The target is a PilT protein domain-containing protein from Halobacteria.

Target sequence: MKLFSDTNVLVAAVTHDTDRSETAVRVLDEFDETHTSVLNPMELRSVLSKKKQFERERVERIEQRVSSRRTVTFPDASDMIEANQLQKKTLLYPMDALVLATANAVDATLVSFDREL

Starting minibinder sequence: MKKLFLNIYHVISKKKYYIQVESIDELLEFIKDFLKGKSEIYQELKKVSKKDGNKYSSIYIEILDEEDLN

Co-folded model of the target and the binder:
């Protein structure tokens, strides 16, 4: 039972500032084995620092907590090849295709809020 | 209370299933059953994935609310 979290779920769970925050916390806490890619905490850092204007030390603590509570996967070359194929078939943004390919590689289901395709 | 929806999407076949749930508890129950392989939707999507030559299934779950559907 592997859940793979997208960045927007992580953001909602740590900011507590949207209607989706309760759902995000509940989803991330319900399952024993949660995953994300190394790219997702990197995006989270940018959102917290630039859009939410959190202090650097606070951002570092949040990122560390997020990364330590789940399995963080590094995309490899085969993930990049699969992401290219997925993008050709689906027109996903490259980052989304890579995150999805990374989730597939660890046999996890990607969970996201809202996507515009 | 806003209604919640799940969009379950198989990327390669482009099959979509929309599921309405009435609470976060129902949302979590559905996802739990899906991840355990007990959902009929999961089983159907796994059959489609196997026809694609043993490639990993490209299935993702989108969690939506009423505002997302407008």

All structures and binding outcomes described here come from computation, and none has been measured.

The first mutant is I41->V, in the binder's second helix, where I41 has no lasting contact with the target. The prediction is essentially unchanged, so the edit is dropped. Valine, one methyl group smaller, makes no lasting contact either.

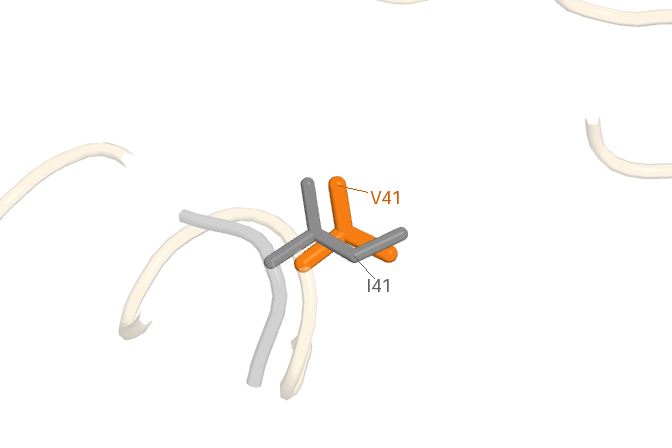
I41->V, with no target residue near enough to draw; close-ups show old side chains in gray, new ones in orange and target residues in blue. The close-ups each come from a single predicted structure, whose polar contacts are dashed; the description keeps to bonds found in a majority of the models.

D68->N alters a loop near the binder's C-terminus, where D68 forms a salt bridge with target R20. The mutant comes out level in the prediction and is not kept. The neutral asparagine hydrogen-bonds to target D114 instead, so one polar contact may simply replace another.

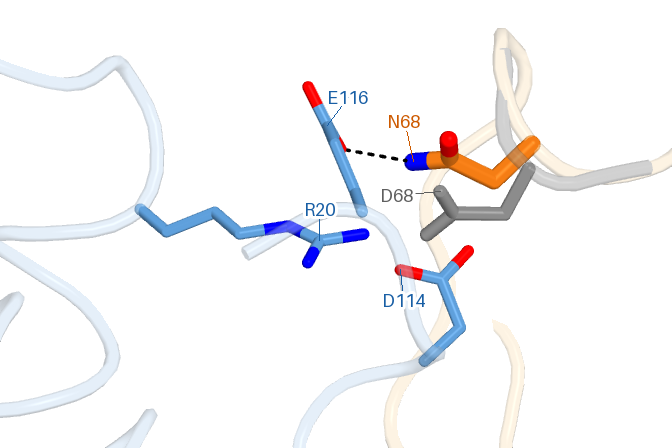
D68->N with target R20, D114 and E116.

N54->L changes a binder loop residue that has no steady partner on the target. This mutant is predicted to stabilize the complex and becomes the best design so far. Leucine lies against E82, Q85, L86 and K89 on a target helix, and binder D52 gains a backbone hydrogen bond to K89. A nonpolar side chain plausibly suits L86 and the carbon stems of its polar neighbors.

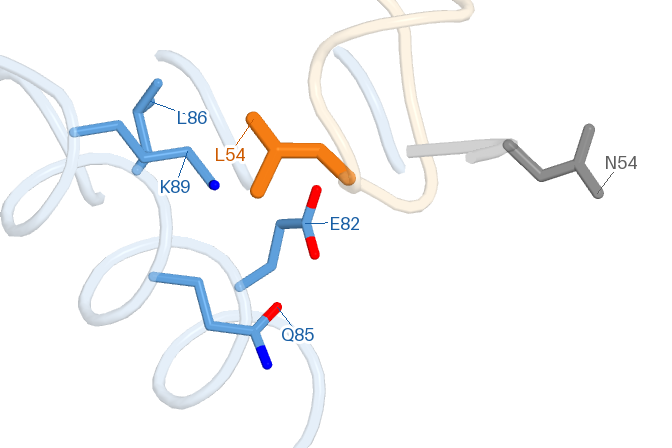
N54->L with target E82, Q85, L86 and K89, the earlier binder overlaid on the new pose.

Next comes I24->L + D25->P + I63->M. In the binder's first helix, I24 touches target E22, T23 and R26, and D25 pairs with R26. I63, in the third strand, touches target T23, V111 and F113 and shares a backbone hydrogen bond with S112. Predicted stability hardly moves, and the edits are set aside. Leucine keeps the same partners, proline loses the salt bridge, and methionine meets target D19 and R20 as the binder repositions. Gains and losses may cancel.

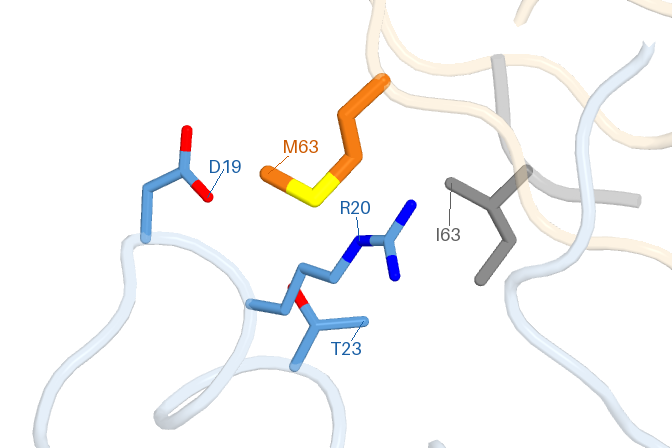
I63->M with target D19, R20 and T23, the earlier binder overlaid on the new pose.

I61->V shortens a third-strand residue that touches target T109 and V111 and hydrogen-bonds, backbone to backbone, with L110 and S112. The prediction shows a tie, so isoleucine stays. In an adjusted pose, valine keeps the S112 bond and touches target F113. Both side chains are branched and favor strands, which may make them interchangeable here.

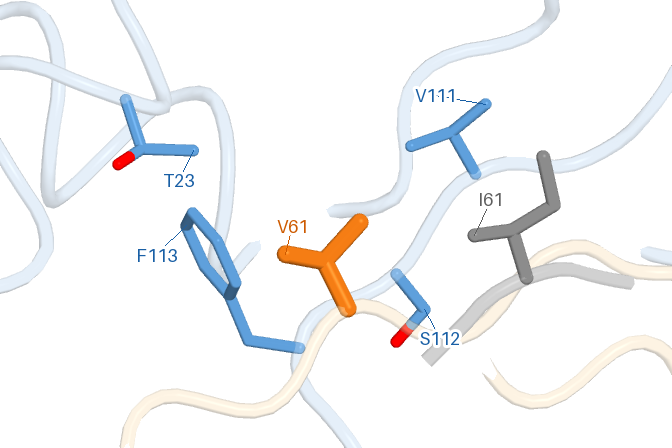
I61->V with target T23, V111, S112 and F113, the earlier binder overlaid on the new pose.

L27->F + L35->Y puts two aromatic rings into the first helix. Binder L27 only grazes target T23 and V27, whereas L35 nestles among M1, K2, L3, F31 and T109. The pair comes out far behind in the prediction and is discarded. The binder moves, its F27 meets target V27, and its Y35 hydrogen-bonds to T109 but keeps only that residue and M1 as neighbors. The rings may be too bulky for this surface, though neither is tried alone.

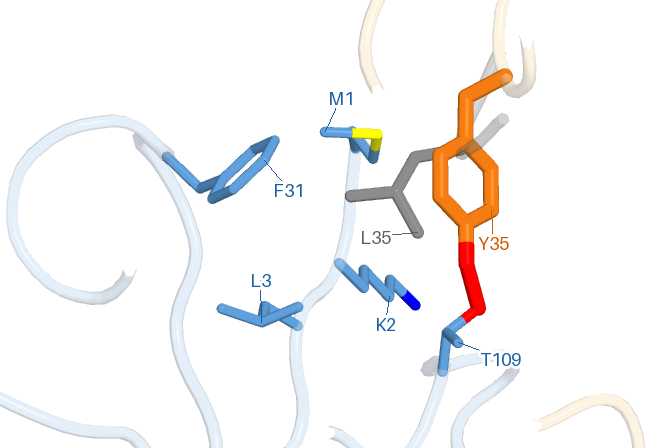
L35->Y with target M1, K2, L3, F31 and T109.

In L28->S + D65->E, the first edit replaces a helix leucine resting on target R26, V27 and E30, and the second a loop aspartate near the like-charged target D19. The mutant is predicted to destabilize the complex greatly and is rejected. Serine reaches only E30, while glutamate remains near D19. With the charge clash present both before and after, lost nonpolar packing at position 28 is the likelier cause, although the edits are not separated.

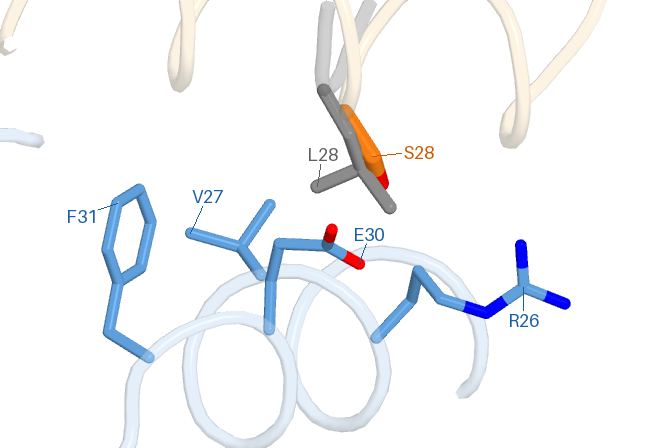
L28->S with target R26, V27, E30 and F31.

Y9->L + D25->E changes a first-strand tyrosine with no steady target contact and the helix aspartate paired with target R26. The mutant is neither ahead nor behind in the prediction and is left out. Leucine also finds no partner, and glutamate preserves the salt bridge, so the interface chemistry is much the same.

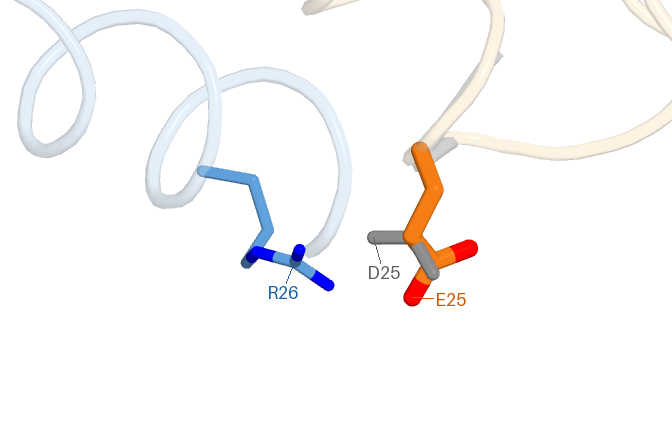
D25->E with target R26.

I63->N makes a polar residue of the strand isoleucine that contacts target T23, V111, S112 and F113. Predicted binding stays about the same, and the edit is not adopted. The binder settles differently, with asparagine only brushing target D19 and R20. New contacts elsewhere, including a hydrogen bond from binder Y56 to target E82, may compensate.

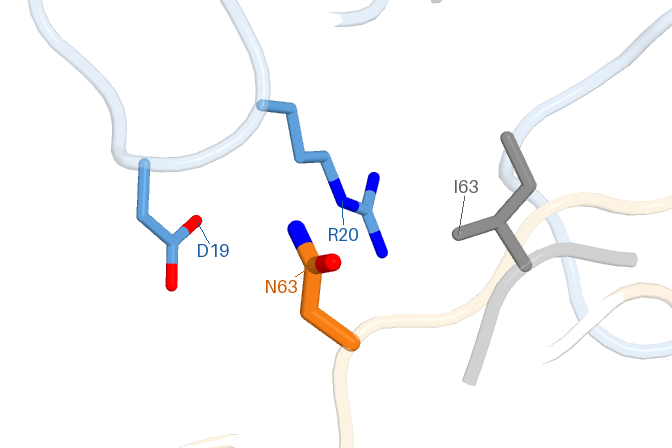
I63->N with target D19 and R20, the earlier binder overlaid on the new pose.

S58->N enlarges a binder loop residue in faint contact with target L86, L100 and N104. It comes out ahead in the prediction and joins N54->L in the best design so far. Asparagine rests against target L110, and in the altered pose binder Y56 hydrogen-bonds to E82 and touches L86. The benefit may come from reseating the loop as much as from the new side chain itself.

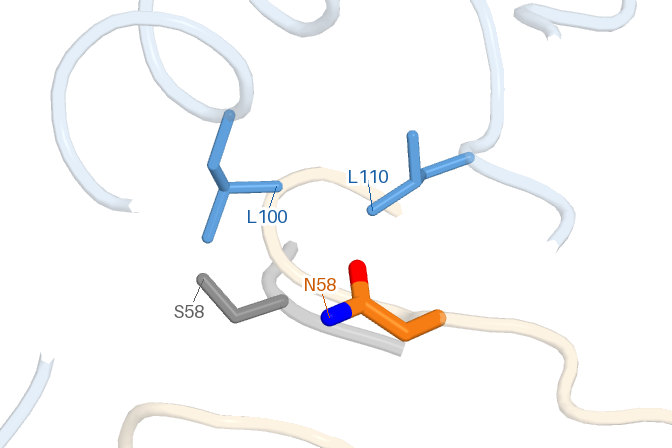
S58->N with target L100 and L110, the earlier binder overlaid on the new pose.

I41->V returns on this updated background, where the helix isoleucine still lacks a steady target contact. The predicted effect is negligible, and isoleucine is retained. Valine again stays clear of the target, consistent with a position outside the interface.

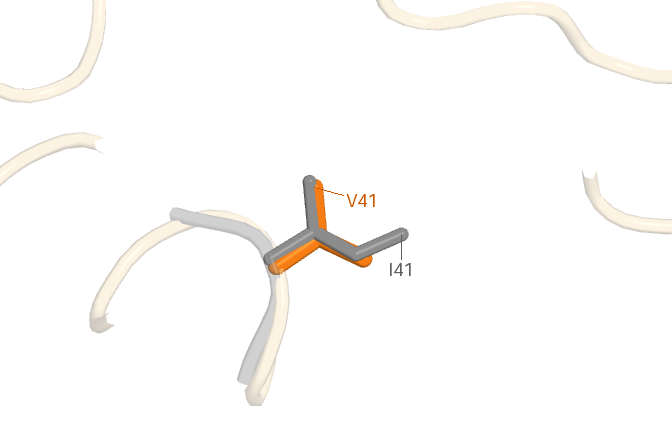
I41->V, with no target residue in drawing range.

I24->L + I31->K + Y56->H spans the binder's first helix and a loop. I24 touches target E22, T23 and R26, and I31 touches F31. Y56 contacts target E82, L86, L100 and N104, with hydrogen bonds to E82 and N104. The mutant falls far behind in the prediction and is abandoned. It cannot be placed reliably on the target, so its contacts are unknown. Since I24->L was tolerated in an earlier combination, suspicion falls on the charge introduced beside F31, the smaller ring at position 56, or both.

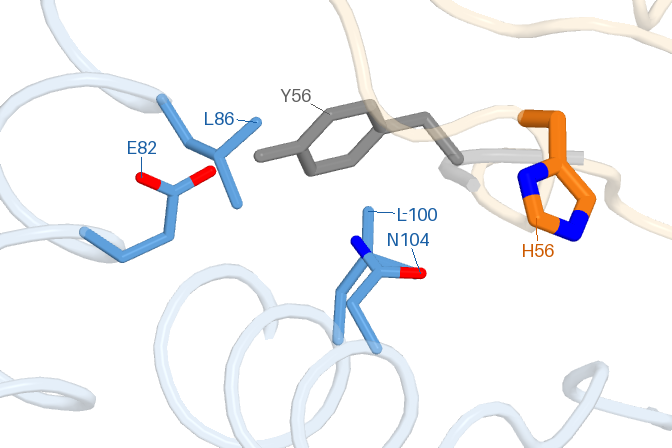
Y56->H with target E82, L86, L100 and N104, the mutant overlaid on the earlier design's pose.

L54->A trims the loop leucine, which in the present pose only skims target M1. The prediction registers no real change, and leucine stays. Alanine has no steady contact. The leucine's earlier advantage seems to depend on pose, as it is now away from the target helix it first met.

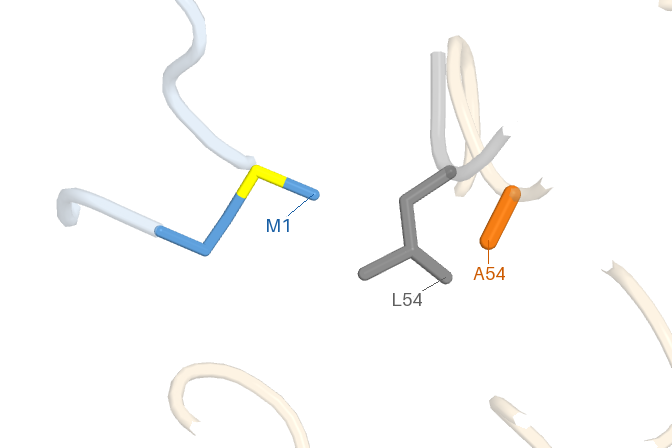
L54->A with target M1.

Y9->K + E62->A + E67->K makes the binder more positive. On its strands, Y9 touches target L117 and E62 grazes R115, while E67, in a loop, has no steady partner. Together the edits are predicted to stabilize the complex, and all three enter the best design so far. Binder K9 forms a salt bridge with target E116, K67 forms one with D19, and A62 lies against R115. Better charge matching with this acid-rich region is a reasonable explanation, but no single edit can be credited.

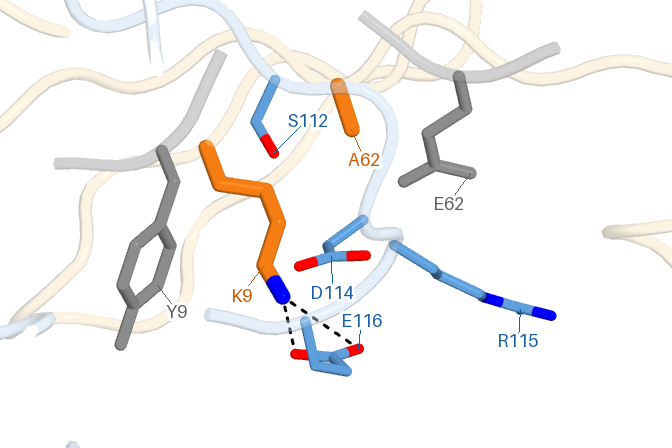
E62->A and Y9->K with target S112, D114, R115 and E116, the earlier binder overlaid on the new pose.

S57->K places a long, charged side chain at a binder loop position in light contact with target N104. A large destabilization of the complex is predicted, so serine is kept. Lysine merely brushes target T109, while binder Y56 loses its contact with E82, L28 with F31 and L35 with K2. The lysine may unsettle the loop, though its own contacts do little to explain so large an effect.

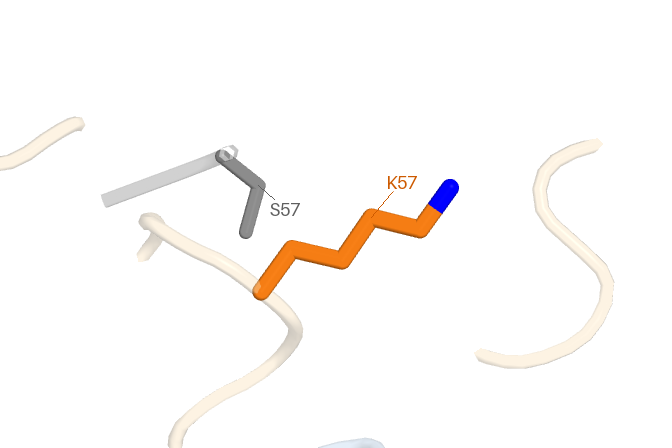
S57->K, the earlier binder overlaid on the new pose, with no target residue near enough to draw.

N7->E + Y18->L edits the binder's first two strands. N7 lightly touches target R115, and Y18 has no steady target contact. The mutant comes out ahead in the prediction, and both edits pass into the best design so far. Glutamate lies along R115 and forms a salt bridge with it, while leucine stays off the target. The charge pair is the more evident explanation, but an indirect contribution from position 18 cannot be excluded.

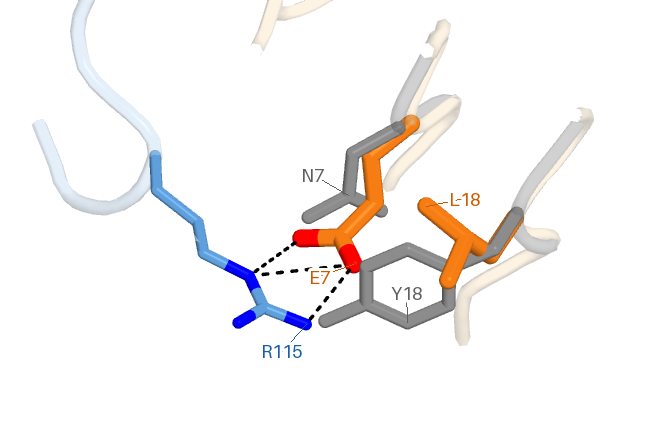
N7->E and Y18->L with target R115.

F34->D replaces a first-helix phenylalanine that leans on target M1 and T109. It is predicted to destabilize the complex and is not carried forward. Aspartate keeps only a glancing contact with M1, probably because a short, charged side chain cannot cover the nonpolar surface that the ring did.

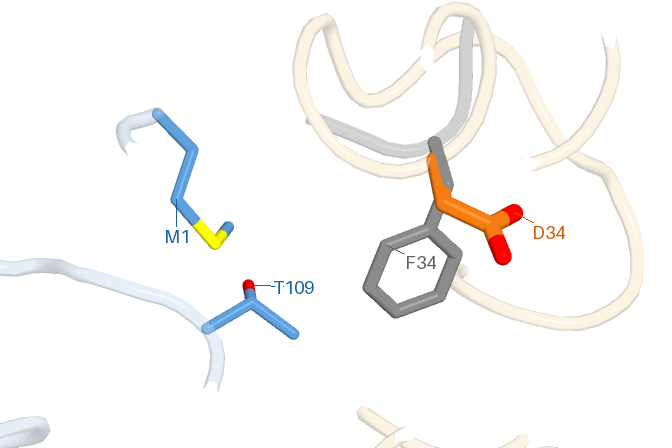
F34->D with target M1 and T109.

L69->D adds an acid to the binder's tail, where the leucine just reaches target R115. This mutant comes out behind in the prediction, so leucine remains. Aspartate forms no salt bridge with R115, and binder K2 loses its bridge to target D19. Extra negative charge may be unwelcome near target D114 and E116, but the contacts do not settle this.

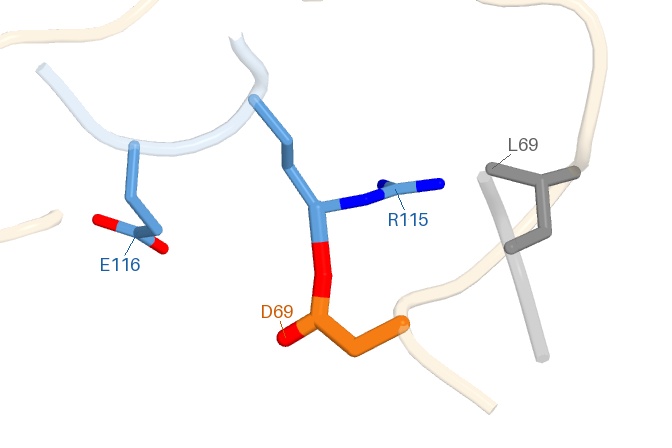
L69->D with target R115 and E116.

The best design overall carries N7->E + Y9->K + Y18->L + N54->L + S58->N + E62->A + E67->K. It comes out far ahead of the starting design in the prediction, with a confidently modelled interface.

Final sequence: MKKLFLEIKHVISKKKYLIQVESIDELLEFIKDFLKGKSEIYQELKKVSKKDGLKYSNIYIAILDEKDLN

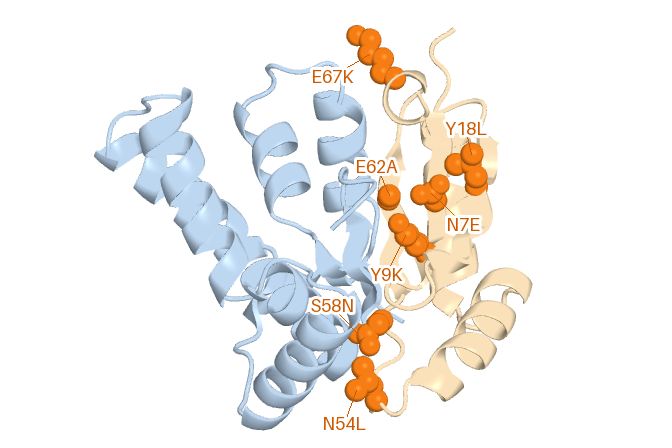
The final complex, with the target in pale blue, the binder in pale orange and side chains that differ from the start as orange spheres.

For this target, the predictions favor a nonpolar helix face, with binder L28, I31, F34 and L35 covering target V27, F31, M1, L3 and T109. Mutants that put polar, charged or bulkier residues on this face fare worse, though only F34->D is tried alone. Alongside it, binder I61 and I63 pair through their backbones with target L110 and S112, and tolerate the side-chain changes tried.

The binder loop at positions 54 to 58 meets the target helices bearing E82, L86 and N104. Here the predictions favor asparagine at 58, serine over lysine at 57 and, more tentatively, tyrosine at 56 and leucine at 54.

At the charged rim, they favor specific pairs: an acid at binder position 7 for target R115, and lysines at 9 and 67 for E116 and D19, although the K67 bridge does not persist in the final model. The salt bridges from binder D25 and D68 appear dispensable, and an added acid at position 69 is best avoided.